Minibinder variants against a DUF2769 domain-containing protein from Methanomicrobiales

Target sequence, possibly one domain of the protein: MDRFETFMTGFRSLGHGARAESLADLEPECCCPECPTYNDCTEGAGERLYCLVGRSFGCVTEDLGCVCPGCAVHRELDLQYRDYCLKGPEAARRYERSLP

Starting binder, 67 residues: FDIERFLDYFSDKYYYYLYKYYLNRLAFEDKSLLRRLVKAIKDKAEEEGDEEMYELAKFFEDKYLNQ

The two are predicted to dock like this:
Amino acid sequence: MDRFETFMTGFRSLGHGARAESLADLEPECCCPECPTYNDCTEGAGERLYCLVGRSFGCVTEDLGCVCPGCAVHRELDLQYRDYCLKGPEAARRYERSLP
Amino acid sequence: FDIERFLDYFSDKYYYYLYKYYLNRLAFEDKSLLRRLVKAIKDKAEEEGDEEMYELAKFFEDKYLNQ
Repeated sequence: MDRFETFMTGFRSLGHGARAESLADLEPECCCPECPTYNDCTEGAGERLYCLVGRSFGCVTEDLGCVCPGCAVHRELDLQYRDYCLKGPEAARRYERSLP
Repeated sequence: FDIERFLDYFSDKYYYYLYKYYLNRLAFEDKSLLRRLVKAIKDKAEEEGDEEMYELAKFFEDKYLNQ
């Protein structure tokens, strides 16, 4: 079980407020606001941590570059992918990889 | 999209944000499948006594399907 799986298993045991606090602790480390793909729409909506909470459904339409491999959250949680804002969260990417 | 396989794979690991992600995706892509996923999540939530999971599915039902 890697650090991502350990972190997400912990989320199952948390209530909504504690889950939001856990994400808030990671927000200062999230590089999404500094990414070339991040835009005025995503900033106004406060979108970040796409790797955990899922892709942008309303704001991101183009890949203008990706900084996820250099992100502290990506390193700390053993994340395996990139472009989460367009392609979905780590958990979905891992599920889809496991399909026959 | 295989709903039973999905629910079995993720029932105890990543369910909240993963369920929310696929609920959102189907709301944009296929409301017939969204309706089926919502029902499956509600049924599973009732079996497990998971009020948060039920309320998540109910939210998407009310927003996208009961209009």

The site on the target has three parts: a helical region bearing F11, R12, H16, R19 and L23, a middle patch around V53, R55 and F57, and the C-terminal stretch from K87 to P100. Binder helix 2 touches all three. Helix 1 lies mainly against the C-terminal stretch, and helix 4 reaches target R19.

All structures and outcomes here are computed predictions, with no experimental check. Each variant changes binder residues in the baseline, meaning the best design so far, and is compared with it.

1. L33K replaces a helix 3 leucine that has no consistent contact with the target. The variant scores about level with the baseline and is not kept. K33 makes no lasting contact either, which probably explains the result, although binder E52 picks up a hydrogen bond to target H16.

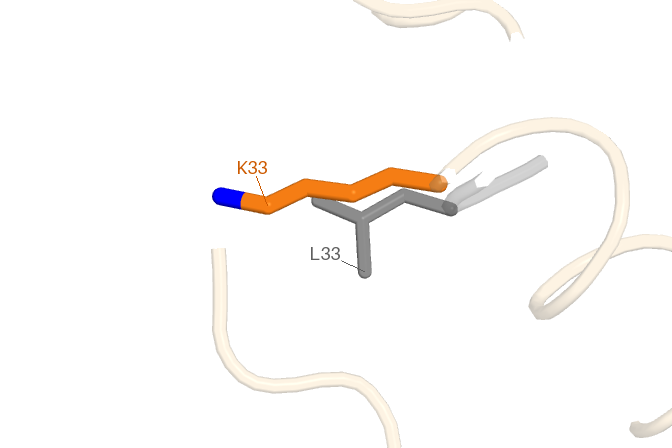
L33K, with the old side chain in gray and the new in orange; target residues, blue in close-ups, are too distant to appear. Dashes in these pictures mark polar contacts in a single prediction; the text counts only contacts that most of the models share.

2. R5L, F6R and F10M alter helix 1, where R5 rests against target L99 and P100 and both phenylalanines meet target Y95. Predicted affinity is far lower. The binder has no reliable placement; removing both rings beside Y95 may contribute, but the changes cannot be separated.

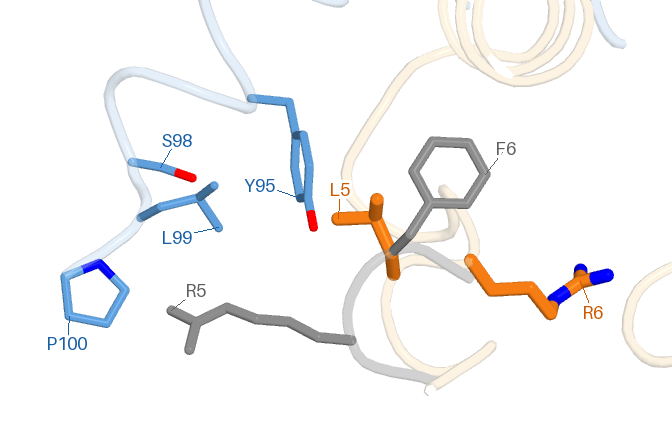
R5L and F6R, overlaid on the baseline pose near target Y95, L99 and P100.

3. R5E, Y9G and F10L alter the same face, where R5 touches target L99 and P100, Y9 touches Y95 and S98, and F10 touches Y95. The calculation strongly disfavors the combination. No dependable binding mode emerges, perhaps because a charge reversal and the loss of two rings together unsettle helix 1.

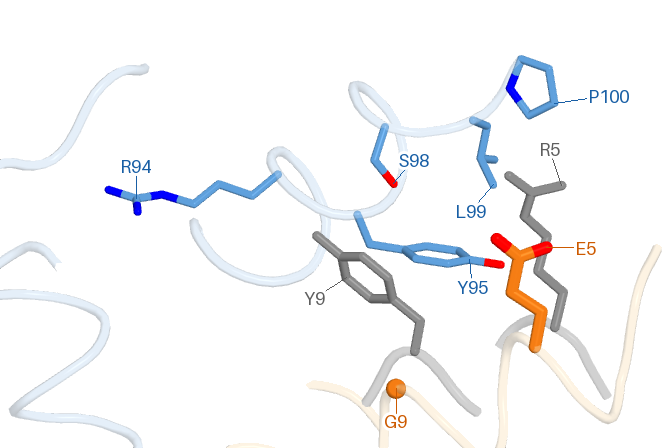
R5E and Y9G, overlaid on the baseline pose near target Y95, S98, L99 and P100.

4. Y15E changes a loop tyrosine that grazes target R12, and F28H changes a helix 2 residue lying against target F57. The variant scores above the baseline and replaces it. E15 forms a salt bridge with R12, while H28 keeps the F57 contact. Binder K13 now meets R12 and binder E52 hydrogen-bonds to H16, though binder R5 leaves P100. The new charge pair is a plausible cause, but neither change is tested alone.

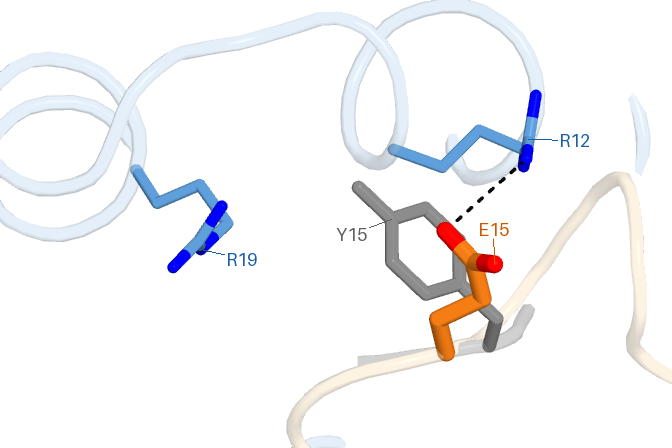
Y15E with target R12 and R19.

5. N24Q lengthens a helix 2 amide that sits against target F57. This is expected to reduce affinity sharply. The binder's position becomes uncertain, suggesting that an extra methylene is hard to accommodate beside the ring.

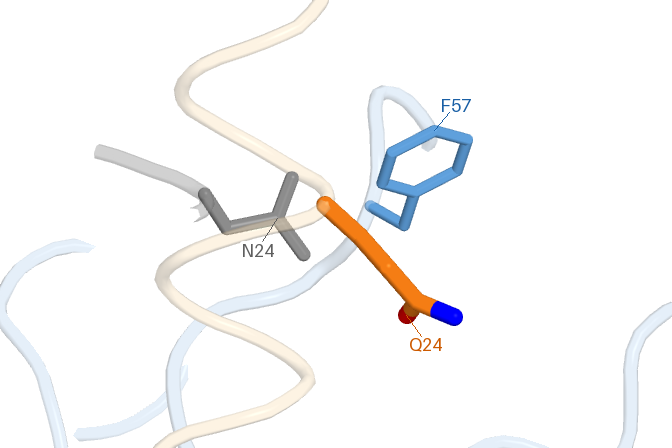
N24Q with target F57.

6. D8K, F10L and K13I fall in helix 1, where D8 has no regular partner, F10 touches target Y95 and K13 touches target R12. The variant is superior by the score and becomes the baseline. K8 and L10 make no persistent contact, and I13 has a backbone hydrogen bond to R12. Binder E15 gains target F11 and binder Y17 gains target R19, while binder H28 leaves F57 and binder F6 loses a backbone hydrogen bond to Y95. Closer seating around F11 and R19 may explain the gain, which belongs to the three changes jointly.

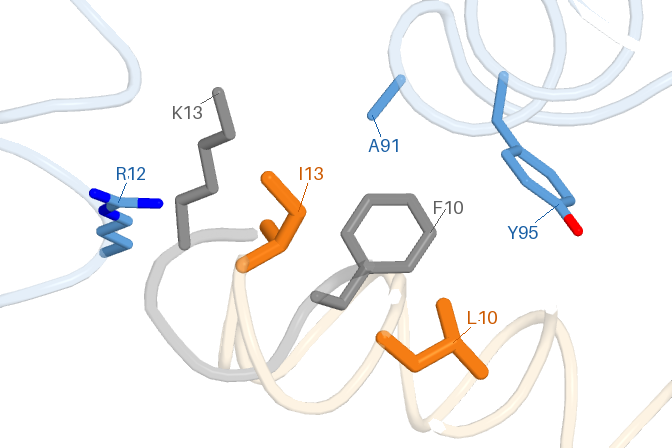
K13I and F10L with target R12, A91 and Y95.

7. N24D turns the amide against target F57 into an acid of similar size. It scores far below the baseline. D24 still touches F57, and binder R5 and Y22 add contacts with target P100 and Y95, so lost packing is not the explanation. A carboxylate may be costly to desolvate beside an aromatic ring.

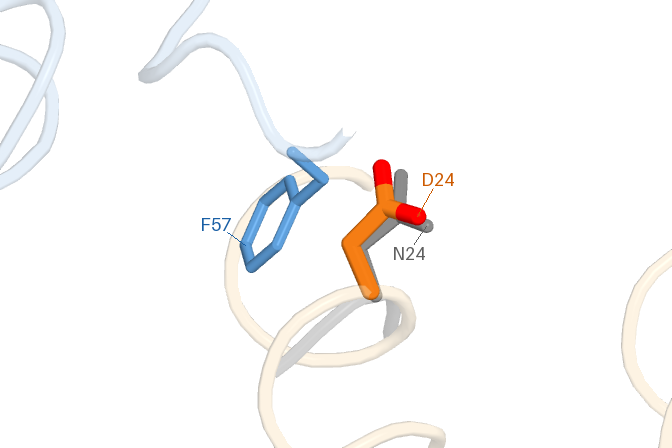
N24D with target F57.

8. E52N shortens and neutralizes the helix 4 glutamate that forms a salt bridge with target R19 and a hydrogen bond with target H16. Predicted affinity is much lower. N52 touches H16 but makes neither polar interaction, the likely cause. Binder E15 and Y17 also lose target R12 and R19 respectively, while binder H28 regains F57.

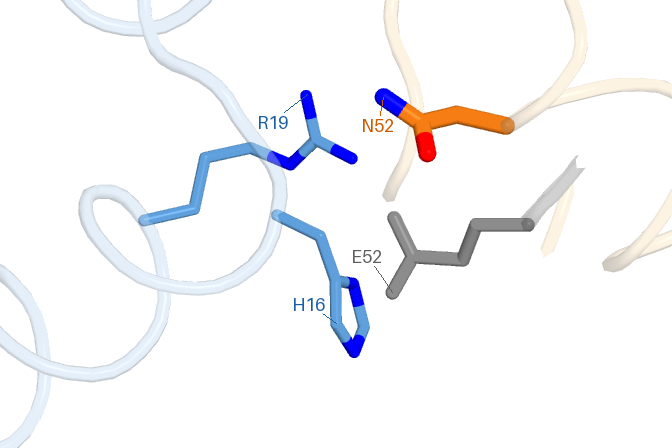
E52N with target H16 and R19.

9. Y17S, L18K and R25E alter helix 2. Y17 nestles among target F11, R19, L23 and V53; L18 covers target A91 and A92; R25 lies on target F57 and pairs with E96. The variant is far inferior by the score. It cannot be placed with confidence, plausibly because hydrophobic packing is removed and an acid would face E96.

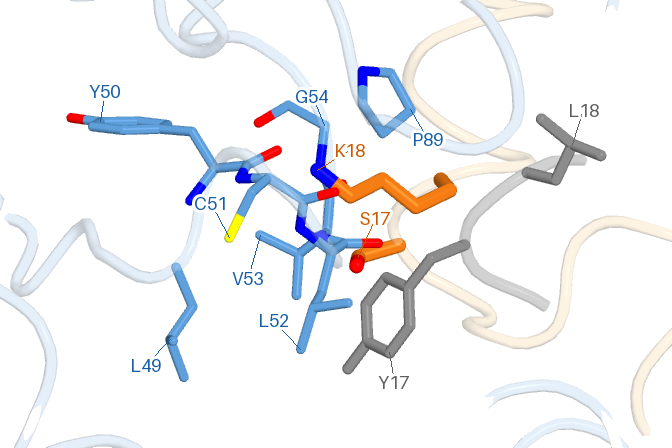
Y17S and L18K, overlaid on the baseline pose near target L52, V53 and P89.

10. E52Q keeps the length of the glutamate that engages target H16 and R19 but removes its charge. The variant scores below the baseline. Q52 retains the packing and hydrogen bond with H16 and loses the R19 salt bridge. The milder loss than with asparagine suggests that reach and charge both matter.

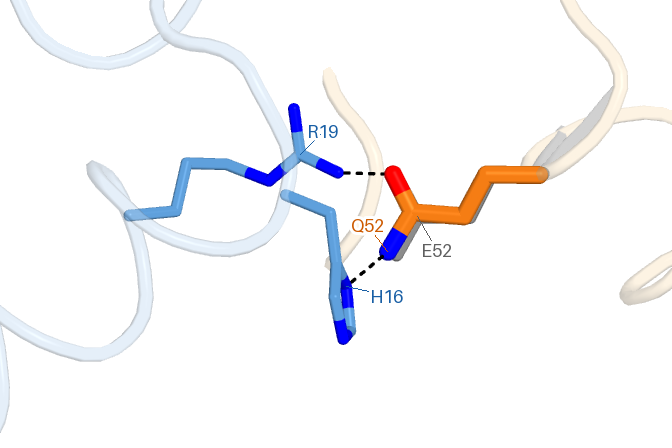
E52Q with target H16 and R19.

11. I13A, Y21W and R25L come together. I13 has a backbone hydrogen bond to target R12, and R25 engages target F57 and E96. Y21 sits among target R55, F57, G88, P89 and A92 and hydrogen-bonds to the K87 backbone. The set is heavily disfavored by the calculation. No reliable complex results; tryptophan may not fit the tyrosine's niche, and leucine cannot pair with E96.

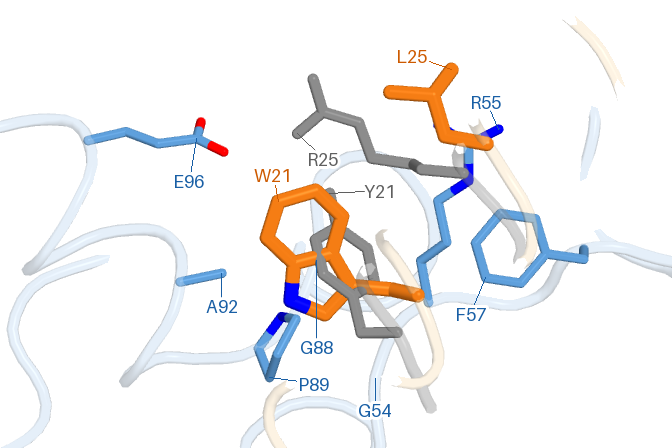
Y21W and R25L, overlaid on the baseline pose near target R55, F57, P89 and E96.

12. I13M, Y17R and L18I change the residues facing target R12, the F11/L23/V53 patch and A91/A92, respectively. Expected affinity drops steeply. The binding mode is unresolved. A charge in the largely hydrophobic patch is one suspect, and a β-branched residue in helix 2 is another.

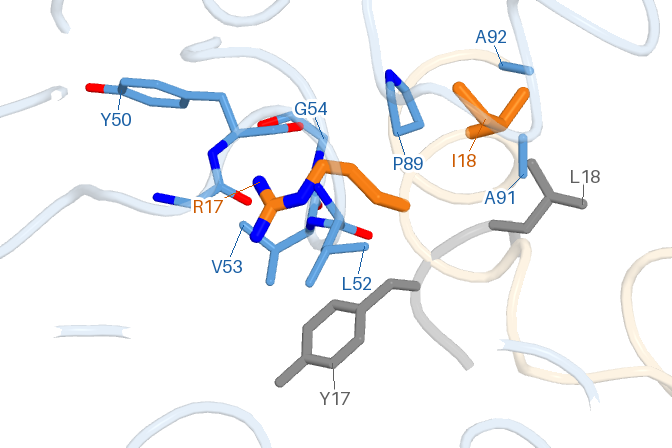
Y17R and L18I, overlaid on the baseline pose near target V53, A91 and A92.

13. E15V replaces the loop glutamate, which now lies against target M8, F11 and R12. The variant falls far below the baseline by the score. Its placement is unreliable; short, branched valine may suit the loop poorly, and it offers no negative charge near R12.

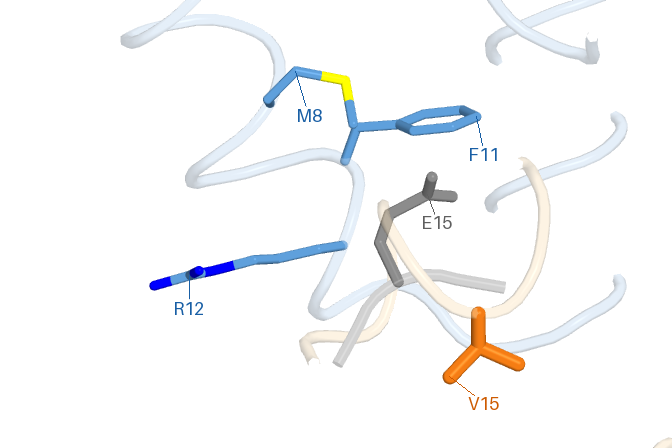
E15V, overlaid on the baseline pose near target M8, F11 and R12.

14. Y22Q replaces a helix 2 tyrosine that covers target A92 and hydrogen-bonds to target E96. Predicted affinity is far lower. No clear binding mode remains. Glutamine can also form hydrogen bonds, so the ring's surface and reach probably matter.

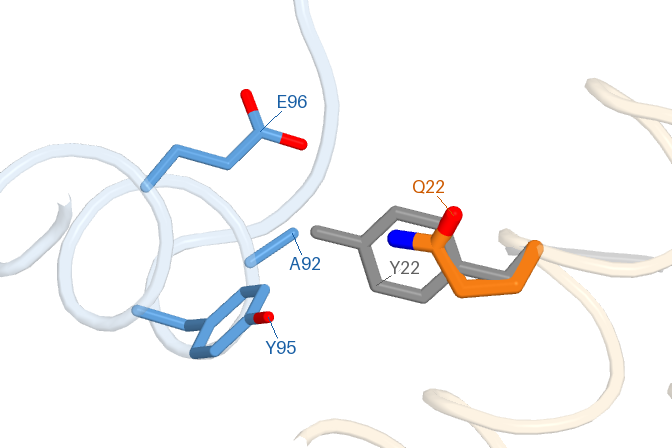
Y22Q, overlaid on the baseline pose near target A92, Y95 and E96.

15. R5L changes an arginine that only brushes target Y95, L99 and P100, and E15Y restores tyrosine where glutamate meets target M8, F11 and R12. The pair is expected to reduce affinity greatly. L5 touches L99, while Y15 touches target M8, F11 and A91 and hydrogen-bonds to the L52 backbone. Binder Y14, Y22 and H28 gain contacts, and binder Y17 loses R19. The contacts do not readily explain the drop, though losing the acid near R12 may contribute.

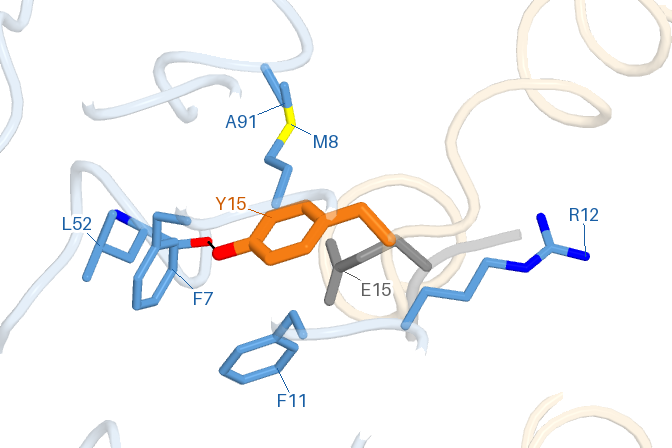
E15Y with target M8, F11, R12, L52 and A91.

16. Y14R, Y17E and R25Y change a loop residue skimming target R12, the tyrosine among target F11, R19, L23 and V53, and the arginine engaging target F57 and E96. The result is much inferior by the score. E17 retains only F11, Y25 lies on target R55 and F57 without the salt bridge, and R14 stays peripheral. Binder Y21 also loses its bond to K87. These losses probably outweigh gains such as a salt bridge from binder E15 to R12.

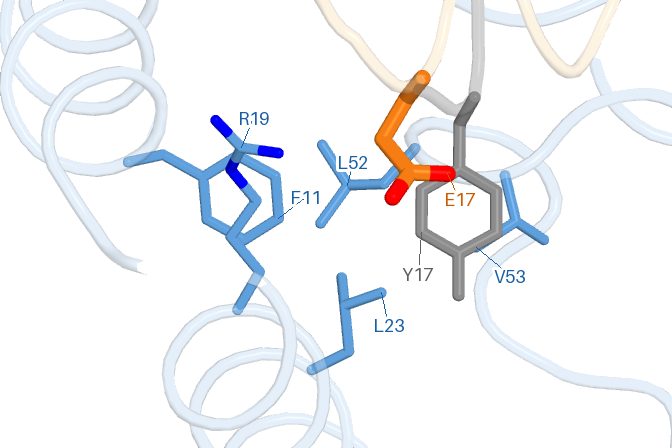
Y17E with target F11, R19, L23 and V53.

17. Y14L and Y17R replace the tyrosine at the edge of target R12 and the one in the target's F11/L23/V53 patch. The calculation strongly disfavors them. The complex is poorly defined. Y17R is the likelier cause, since Y14 has so little contact, but it is not isolated.

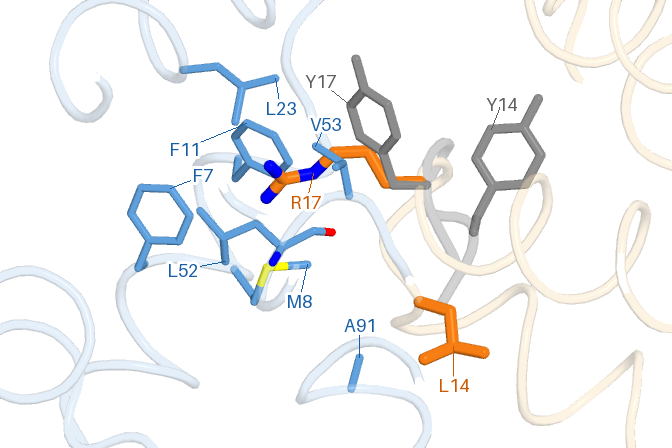
Y17R and Y14L, overlaid on the baseline pose near target F11, L23 and V53.

18. Y9G removes a helix 1 side chain that rests on target Y95. Predicted affinity is higher, and the variant becomes the baseline. G9 hardly reaches Y95, but binder R5 and F6 gain backbone hydrogen bonds to it, and R5 settles against target P100. Removing the ring may let Y95 approach the helix backbone. Variant 3 also contains Y9G and F10L, which casts suspicion on its R5E, although the backgrounds differ.

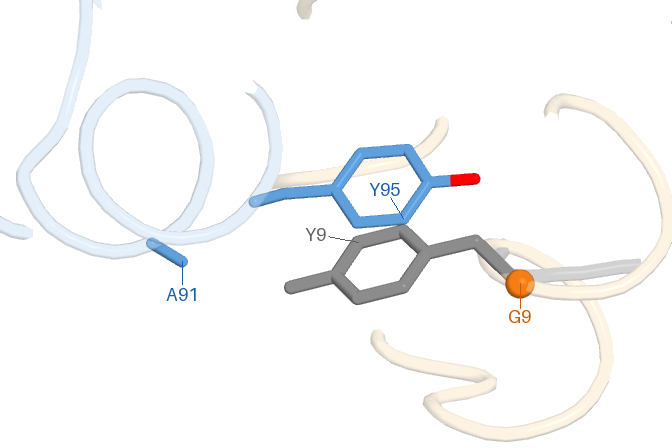
Y9G with target A91 and Y95.

19. Y22D replaces the tyrosine that now touches target A92, Y95 and E96 and hydrogen-bonds to E96. It scores far below the baseline. No trustworthy placement is found. As with glutamine, losing the ring probably matters, and aspartate may also repel E96.

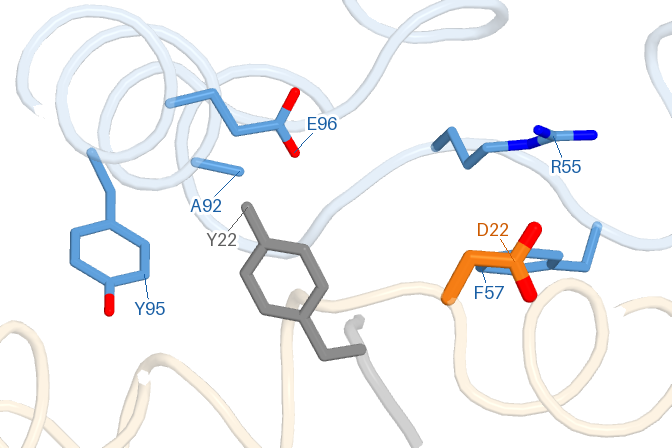
Y22D, overlaid on the baseline pose near target A92, Y95 and E96.

The best design is variant 18, carrying D8K, Y9G, F10L, K13I, Y15E and F28H. It scores far above the start, and its interface is predicted with confidence.

Final sequence: FDIERFLKGLSDIYEYYLYKYYLNRLAHEDKSLLRRLVKAIKDKAEEEGDEEMYELAKFFEDKYLNQ

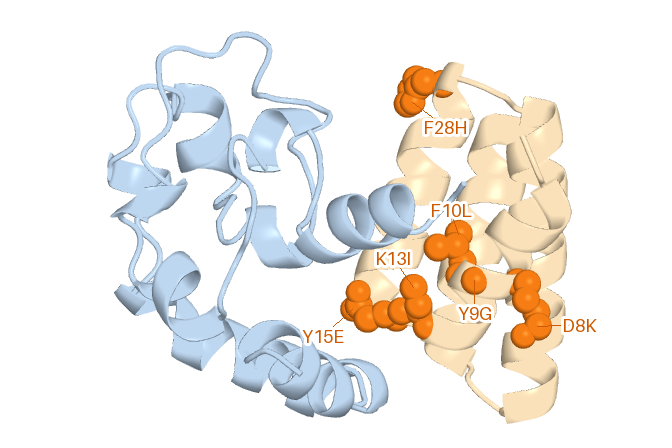
The final complex, with the target in pale blue, the binder in pale orange and side chains that differ from the start as orange spheres.

The predictions favor a binder that keeps its helix 2 face: Y17 in the target's F11/L23/V53 patch, L18 over A91 and A92, Y21 between F57 and P89, Y22 reaching E96, a small neutral N24 against F57, and R25 paired with E96. Single changes support Y22 and N24, whereas the evidence for the others comes from combinations.

Around this core, the calculation prefers glutamate at binder position 15, near target R12, and at position 52, where it reaches target H16 and R19. On helix 1 it favors glycine at position 9 in the final background, with the binder backbone hydrogen-bonding to target Y95. It disfavors variants that put serine or a charged residue at binder position 17, remove the ring at 22, lengthen or charge the side chain at 24, or give up the charges at 15, 25 and 52.